# Antibody loops against a helix and strand edge of a Xanthomonas dehydratase

This site on a Xanthomonas dehydratase posed a mixed chemical problem. Hydrophobic side chains from a helix and nearby strands lay among charged groups and exposed backbone, so an antibody Fv had to cover nonpolar surface without stranding polar atoms. All structures and binding outcomes here were computational predictions, not measurements, and may be mistaken.

Target sequence: MVPGVVVLDHVLQAVEAVHGPRAAARLPQVKFVQPLLPGQTASVTLEGDGPRWRFRVQRDGALLVSGELVAEAAA

Starting Fv: VH: QITLKESGPTLVKPTQTLTLTCTFSGFSLSDSGMGLSWIRQPPGKALEWLASIFSKRFSSNNPSLKSRLTVTKDTSKNQVVLTMTNMDPVDTATYYCARFDFYLGIGIRLPVWGQGTLVTVSS VL: DIQMTQSPSSLSTSVGDRVTITCRASQGISSGLAWYQQKPGKAPKLLIYAASTLQSGVASRFSGSGSGTDFTFTISSLQPEDVATYFCQQGFDTNLTFGQGTKLEIK

Here is the predicted structure of the unmutated complex.
Amino acid sequence: MVPGVVVLDHVLQAVEAVHGPRAAARLPQVKFVQPLLPGQTASVTLEGDGPRWRFRVQRDGALLVSGELVAEAAA
Amino acid sequence: QITLKESGPTLVKPTQTLTLTCTFSGFSLSDSGMGLSWIRQPPGKALEWLASIFSKRFSSNNPSLKSRLTVTKDTSKNQVVLTMTNMDPVDTATYYCARFDFYLGIGIRLPVWGQGTLVTVSS
Amino acid sequence: DIQMTQSPSSLSTSVGDRVTITCRASQGISSGLAWYQQKPGKAPKLLIYAASTLQSGVASRFSGSGSGTDFTFTISSLQPEDVATYFCQQGFDTNLTFGQGTKLEIK
């Protein structure tokens, strides 16, 4: 099974790819619905323009993780 | 062996800010999948989660207390610090730090706890 | 927030008896549930995680079952050292919540 923080790191990387470098992130709430096995791929969907985003992590139509992330631009 | 110990004042006056330090050994917050939570327990009452810090970049605060709580870390000292503002007598509790790990599908669990420190809020 | 409701709030029984404690979540949490034992003046001790997985070093008389919203914790044969308060905890989301606890005594 993939550690939950690894999935969260990928979500933050996706935010940074679109919106630039971010400071440490706050998580108002994140739900961990289904596992991801090593070697499996998943997609990240982001909603928002910052500093708050909603996100979903999905594989083959199944929701794996959903939640919110708040990150200010890196100083 | 993993150990955690809470330290800080045992008596705080109403409106003051509480600062508690969790000093830990046997793991690093830089390690993937590792985290640390603060939990409190008022005398004779249920446990209440306060805040968590995950690795270097992520934190989460109890939404009912979020404006009062700050969690910071000093990885060079293996310490995590909880700051809680505007203390009130209802905040009297034993405060614990606990290590957690989590994997998708099995949930967050707290396998190692500190001994706890009683904080009394009284004038 | 996901509310965790335990039953019963207290229980008094005899050494050797089977003990059953239940925990109900206000919404589905899959198997994201843990059970803890807490003795007076001590920190909680993790007994069971992922609803039914026994933590390393925990006696086999402790067990758990359930998924979704309804969970059960069992002590197959109560021992004197099992006098404690028992709590469930959901870890399905980052906003951890605990049951109110069940105080277990020997009569």

Numbering runs sequentially along each chain, without an antibody scheme. Binder residues are marked heavy or light, and unmarked residues belong to the target.

## Heavy loops around the helix and F32

Step 1, heavy F102N, was favored by the calculation and became the running best. In CDR-H3, phenylalanine had packed against G4, V5 and F32. Asparagine kept the F32 contact and the backbone hydrogen bond to G4, while heavy I106 lost contact with M1. The ring seemed dispensable, although the contacts did not explain the gain.

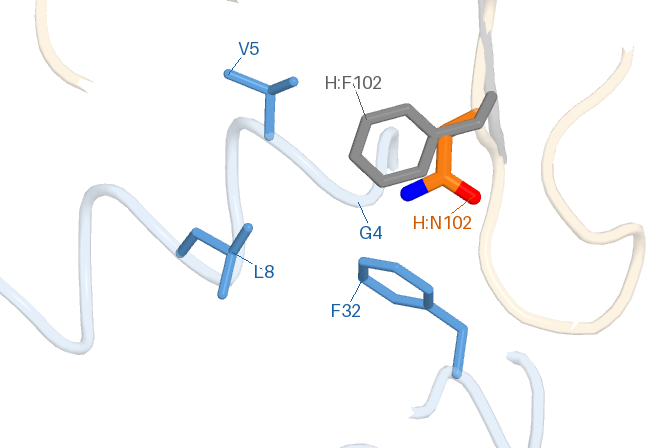
Heavy F102N, with the old side chain gray, the new one orange, and target G4, V5, L8 and F32 blue. Only one of the repeated predictions is pictured each time, with dashes for its possible hydrogen bonds; the discussion ignores those that don't recur across predictions.

In step 2, heavy F58W + light S30F had a strongly negative predicted effect and was dropped. The CDR-H2 tryptophan stayed against L8, L12, A25 and L27, reached L69 and hydrogen-bonded to D9. The CDR-L1 phenylalanine settled against V33, while light N95 lost a hydrogen bond to the P28 backbone. This step alone could not apportion the penalty.

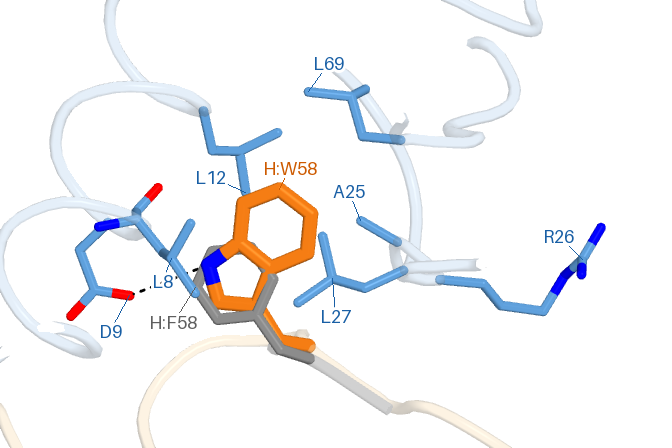
Heavy F58W among target L8, D9, L12, L27 and L69.

Heavy Y103M + I108Q, step 3, left the prediction about level and was not kept. Within CDR-H3, methionine only grazed M1 and P3, where tyrosine had packed, while glutamine made fuller contact with F32. These changes may have offset each other.

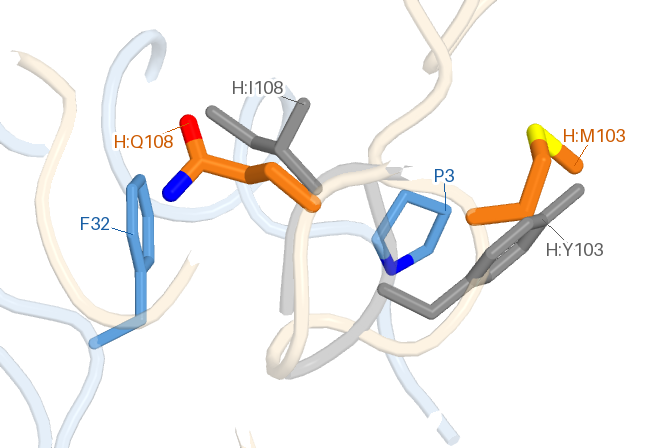
Heavy Y103M + I108Q near target P3 and F32, with the old binder laid onto the new pose.

Step 4 tried heavy G33S + L104I, which was neither favored nor disfavored, so the running best stood. Serine in CDR-H1 gained contact with P3. Isoleucine lost F32 but preserved leucine's contacts with G4, V7, P35 and V65, consistent with a patch that accepted either aliphatic shape.

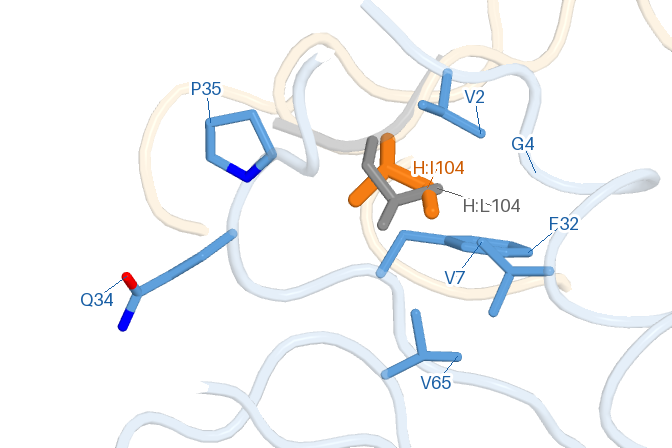
Heavy L104I beside target G4, V7, F32, P35 and V65.

## CDR-H3 and CDR-L3 along the strand edge

For heavy G105S + light D93N, step 5, the predicted effect was strongly negative, and the pair was discarded. Light N93 rested against K31 but lacked the aspartate's hydrogen bond to Q29. Heavy S105 merely brushed the target, and neighboring heavy L104 lost its backbone bond to V2. Replacing a flexible glycine may have disturbed the loop, but neither mutation was isolated.

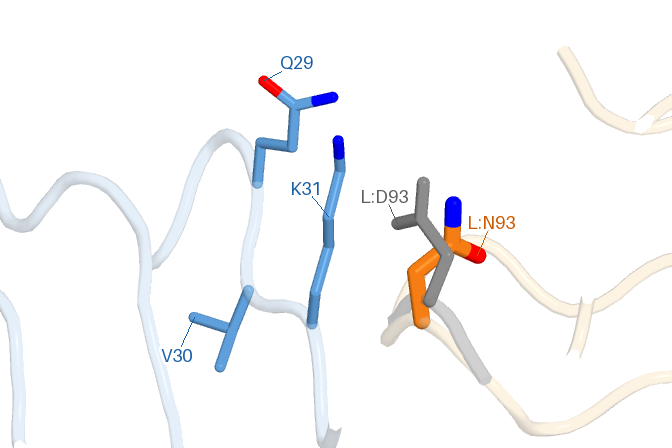
Light D93N beside target Q29, V30 and K31.

Step 6, heavy S32A + L104P, had a positive predicted effect and became the running best. The CDR-H1 alanine only skimmed P3, V5 and V6. Proline retained G4, F32 and V65 but gave up V7, P35 and the backbone bond to V2, while heavy G105 gained a backbone bond to F32. Proline's restricted backbone may have set the loop against the strand, though the gain belonged to the pair.

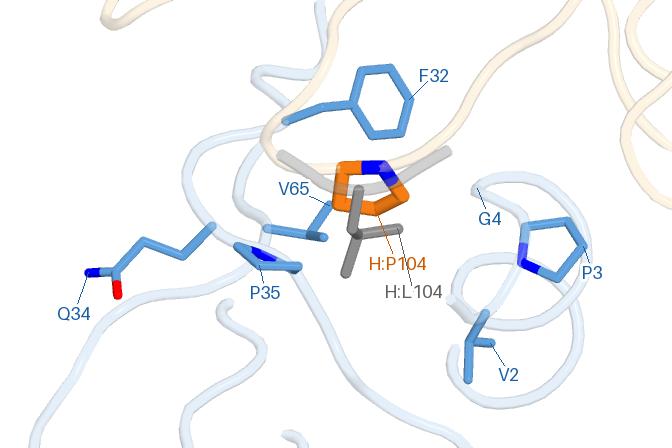
Heavy L104P with target V2, G4, F32, P35 and V65.

Heavy I108L + light D93Q made little predicted difference in step 7 and was set aside. Leucine lost a marginal contact with F32. Glutamine still lay against Q29 and K31 without the aspartate's hydrogen bond or salt bridge, suggesting that neither was essential.

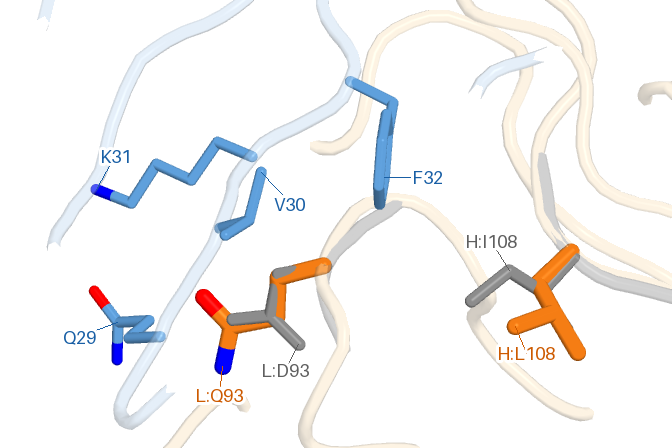
Heavy I108L + light D93Q near target Q29, K31 and F32.

Step 8, light F92Y, came out about even and was not adopted. Either ring packed against K31 and V33, and the backbone bond to F32 persisted. The added hydroxyl found no evident partner.

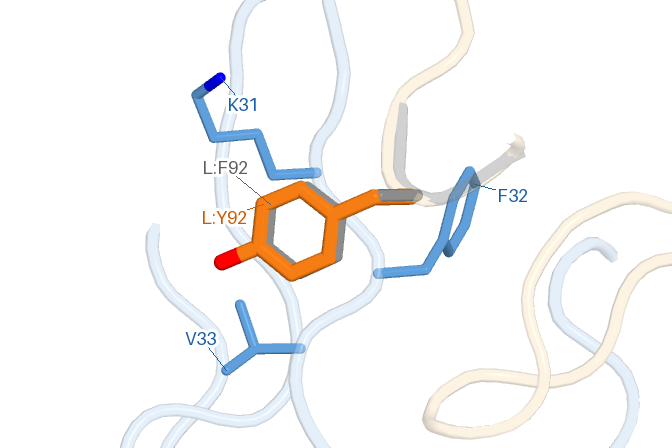
Light F92Y against target K31, F32 and V33.

## CDR-H2 and the neighboring hydrophobic surface

In step 9, heavy R57W + light N95V was disfavored by the calculation and dropped. Arginine had contacted L12, formed a salt bridge with E16 and hydrogen-bonded to the R22 backbone. Tryptophan exchanged these for packing against A24, keeping the backbone bond to A25, while valine leaned on Q29. Losing arginine's polar contacts was a plausible cause, though not an isolated one.

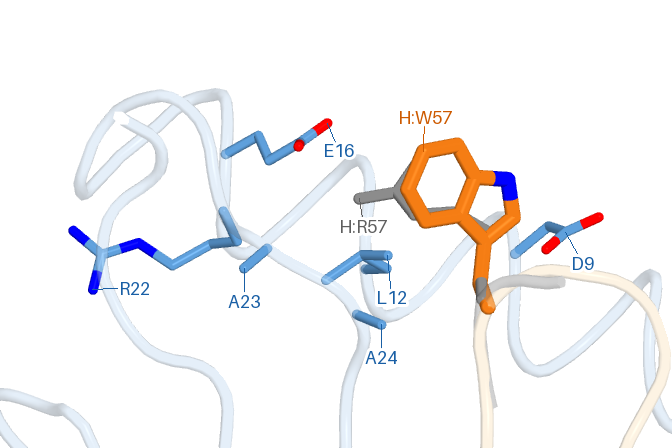
Heavy R57W near target L12, E16, R22 and A24.

Heavy F58L, step 10, was roughly neutral in the calculation and was not retained. Leucine held L8, D9 and L27 but no longer packed against V5, L12 or A25. A smaller hydrophobic residue apparently sufficed between helix and strand.

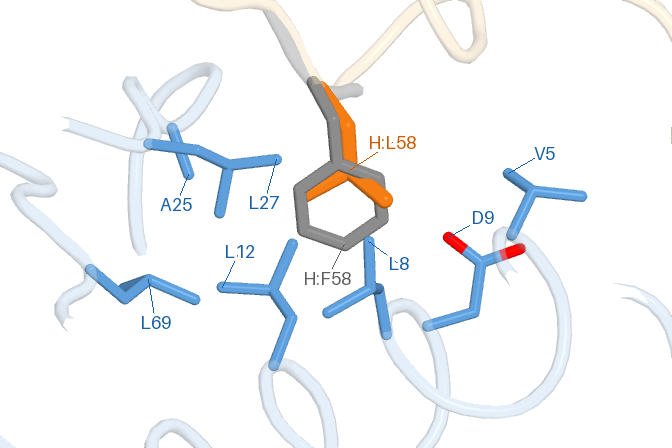
Heavy F58L among target V5, L8, D9, L12, A25 and L27.

With heavy I106F in step 11, the prediction hardly moved and the running best stayed. The ring kept the M1 contact and added P35, so wider nonpolar coverage from this CDR-H3 position brought no evident benefit.

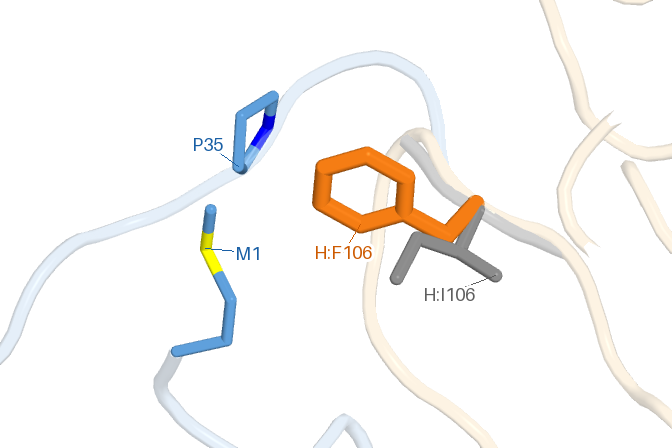
Heavy I106F beside target M1 and P35.

Step 12 combined heavy F54L + light F92Y, which the calculation favored, making it the running best. Leucine kept L27 and released F32, against which heavy I108 now packed. Tyrosine reproduced the old contacts with K31, F32 and V33. Because light F92Y alone had been neutral on the same background, the gain probably came from heavy F54L or from the combination, perhaps through better packing around F32.

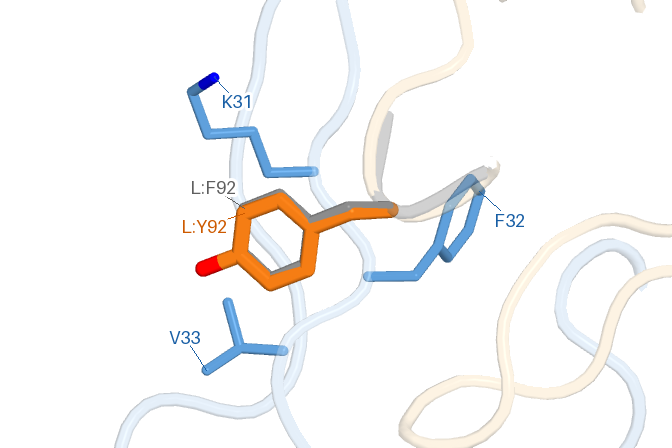
Light F92Y alongside target K31, F32 and V33.

Heavy S59I + P104R, step 13, was strongly disfavored and discarded. Isoleucine preserved serine's backbone bonds to A25 and L27. Arginine, however, left G4, F32 and V65 for M1, and heavy N102 traded its backbone-to-backbone bond with G4 for a different hydrogen bond there. A long, charged side chain likely suited this nonpolar patch poorly, although heavy S59I may have contributed.

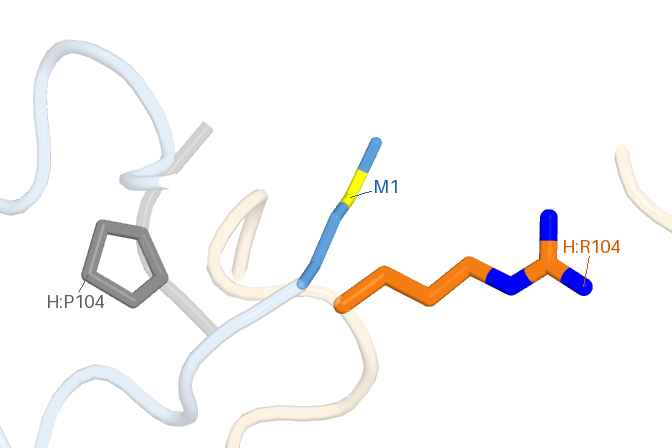
Heavy P104R near target M1, with the old binder laid onto the new pose.

For step 14, heavy S55R, the predicted effect was negative, and serine stayed. Arginine kept the V5 contact and added a salt bridge to D9, but adjacent heavy L54 lost L27. The charge pair may not have repaid the cost of shedding water and shifting nearby packing.

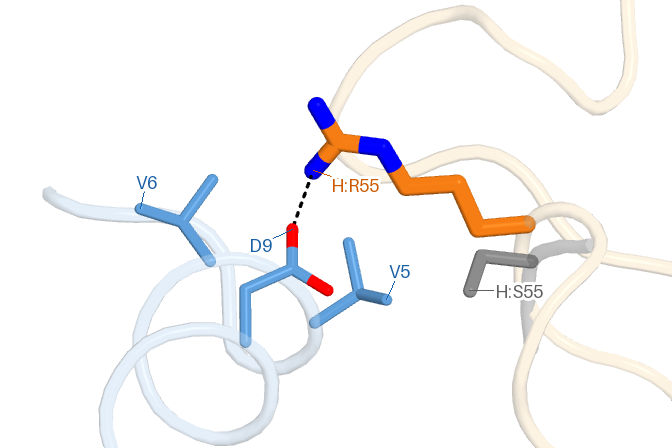
Heavy S55R beside target V5, V6 and D9.

## The rim and the helix pocket

Step 15, heavy A32I + light Q27W, produced no clear predicted change and was not kept. Isoleucine, like alanine, only grazed P3 and V6, and tryptophan lost glutamine's faint contact with K31. Both positions appeared peripheral.

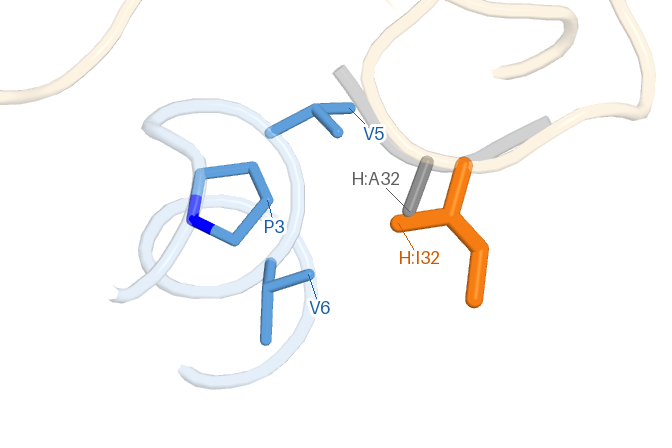
Heavy A32I near target P3, V5 and V6.

Light D93Q, alone in step 16, roughly matched the running best without replacing it. Glutamine kept the Q29 hydrogen bond and packing against Q29 and K31, losing only the salt bridge. Loss of this charge therefore seemed an unlikely explanation for step 5.

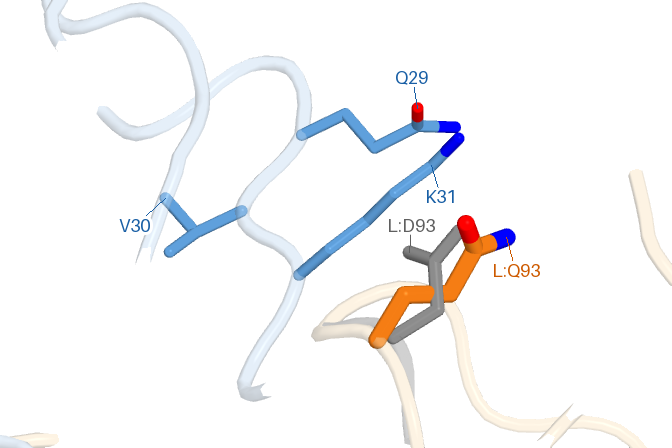
Light D93Q with target Q29, V30 and K31.

In step 17, light Q27A had essentially no predicted effect and was left out. Alanine removed a glancing contact with K31, as tryptophan had, suggesting that size mattered little at this CDR-L1 position.

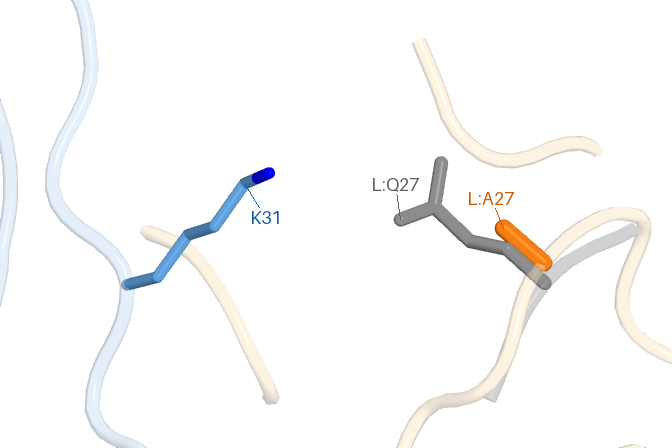
Light Q27A near target K31.

Heavy F58W, by itself in step 18, was strongly disfavored by the calculation and rejected. Tryptophan again reached L69 and hydrogen-bonded to D9, but lost packing against V5 and D9. Since leucine had been tolerated, the indole was probably too bulky or awkwardly shaped for the pocket. This mutation could also have accounted for step 2.

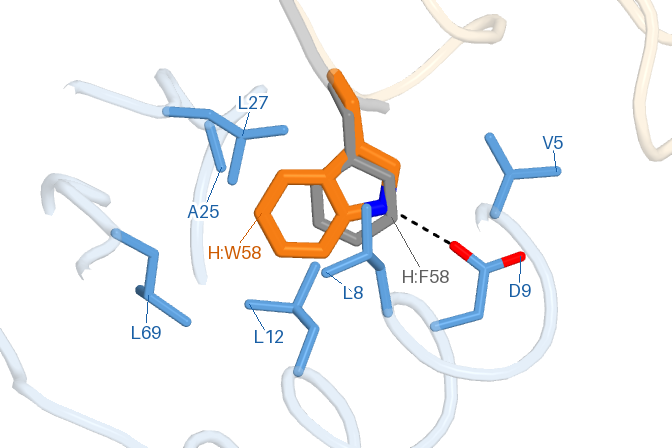
Heavy F58W among target V5, L8, D9, L12, L27 and L69.

## The whole interface

The best design came from step 12 and carried heavy S32A + F54L + F102N + L104P with light F92Y. The calculation strongly favored it over the start and modelled its interface with confidence.

Final Fv: VH: QITLKESGPTLVKPTQTLTLTCTFSGFSLSDAGMGLSWIRQPPGKALEWLASILSKRFSSNNPSLKSRLTVTKDTSKNQVVLTMTNMDPVDTATYYCARFDNYPGIGIRLPVWGQGTLVTVSS VL: DIQMTQSPSSLSTSVGDRVTITCRASQGISSGLAWYQQKPGKAPKLLIYAASTLQSGVASRFSGSGSGTDFTFTISSLQPEDVATYFCQQGYDTNLTFGQGTKLEIK

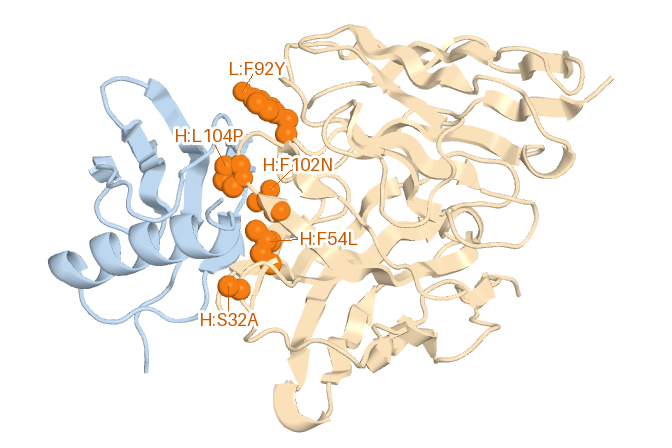
The final complex, with the target pale blue, the binder pale orange and side chains that differ from the start as orange spheres.

The predictions favored a binder that paired with the target's exposed backbone: heavy R57, S59 and S60 along A25 and L27, heavy N102 at G4, light T94 at V30, and heavy G105 and light Y92 at F32.

Around those bonds, they favored fit over bulk. Heavy 58 took phenylalanine or leucine, and heavy 102 did better with asparagine than phenylalanine. Heavy 104 suited a compact nonpolar residue, with proline there and leucine at heavy 54 each arriving in a favored pair. Light 92 accepted phenylalanine or tyrosine, and light 93 aspartate or glutamine.

The clearest things to avoid were tryptophan at heavy 58 and arginine at heavy 55, despite their new bonds to D9. On the weaker evidence of paired mutations, the predictions also favored keeping arginine at heavy 57 and glycine at heavy 105, and keeping arginine out of heavy 104.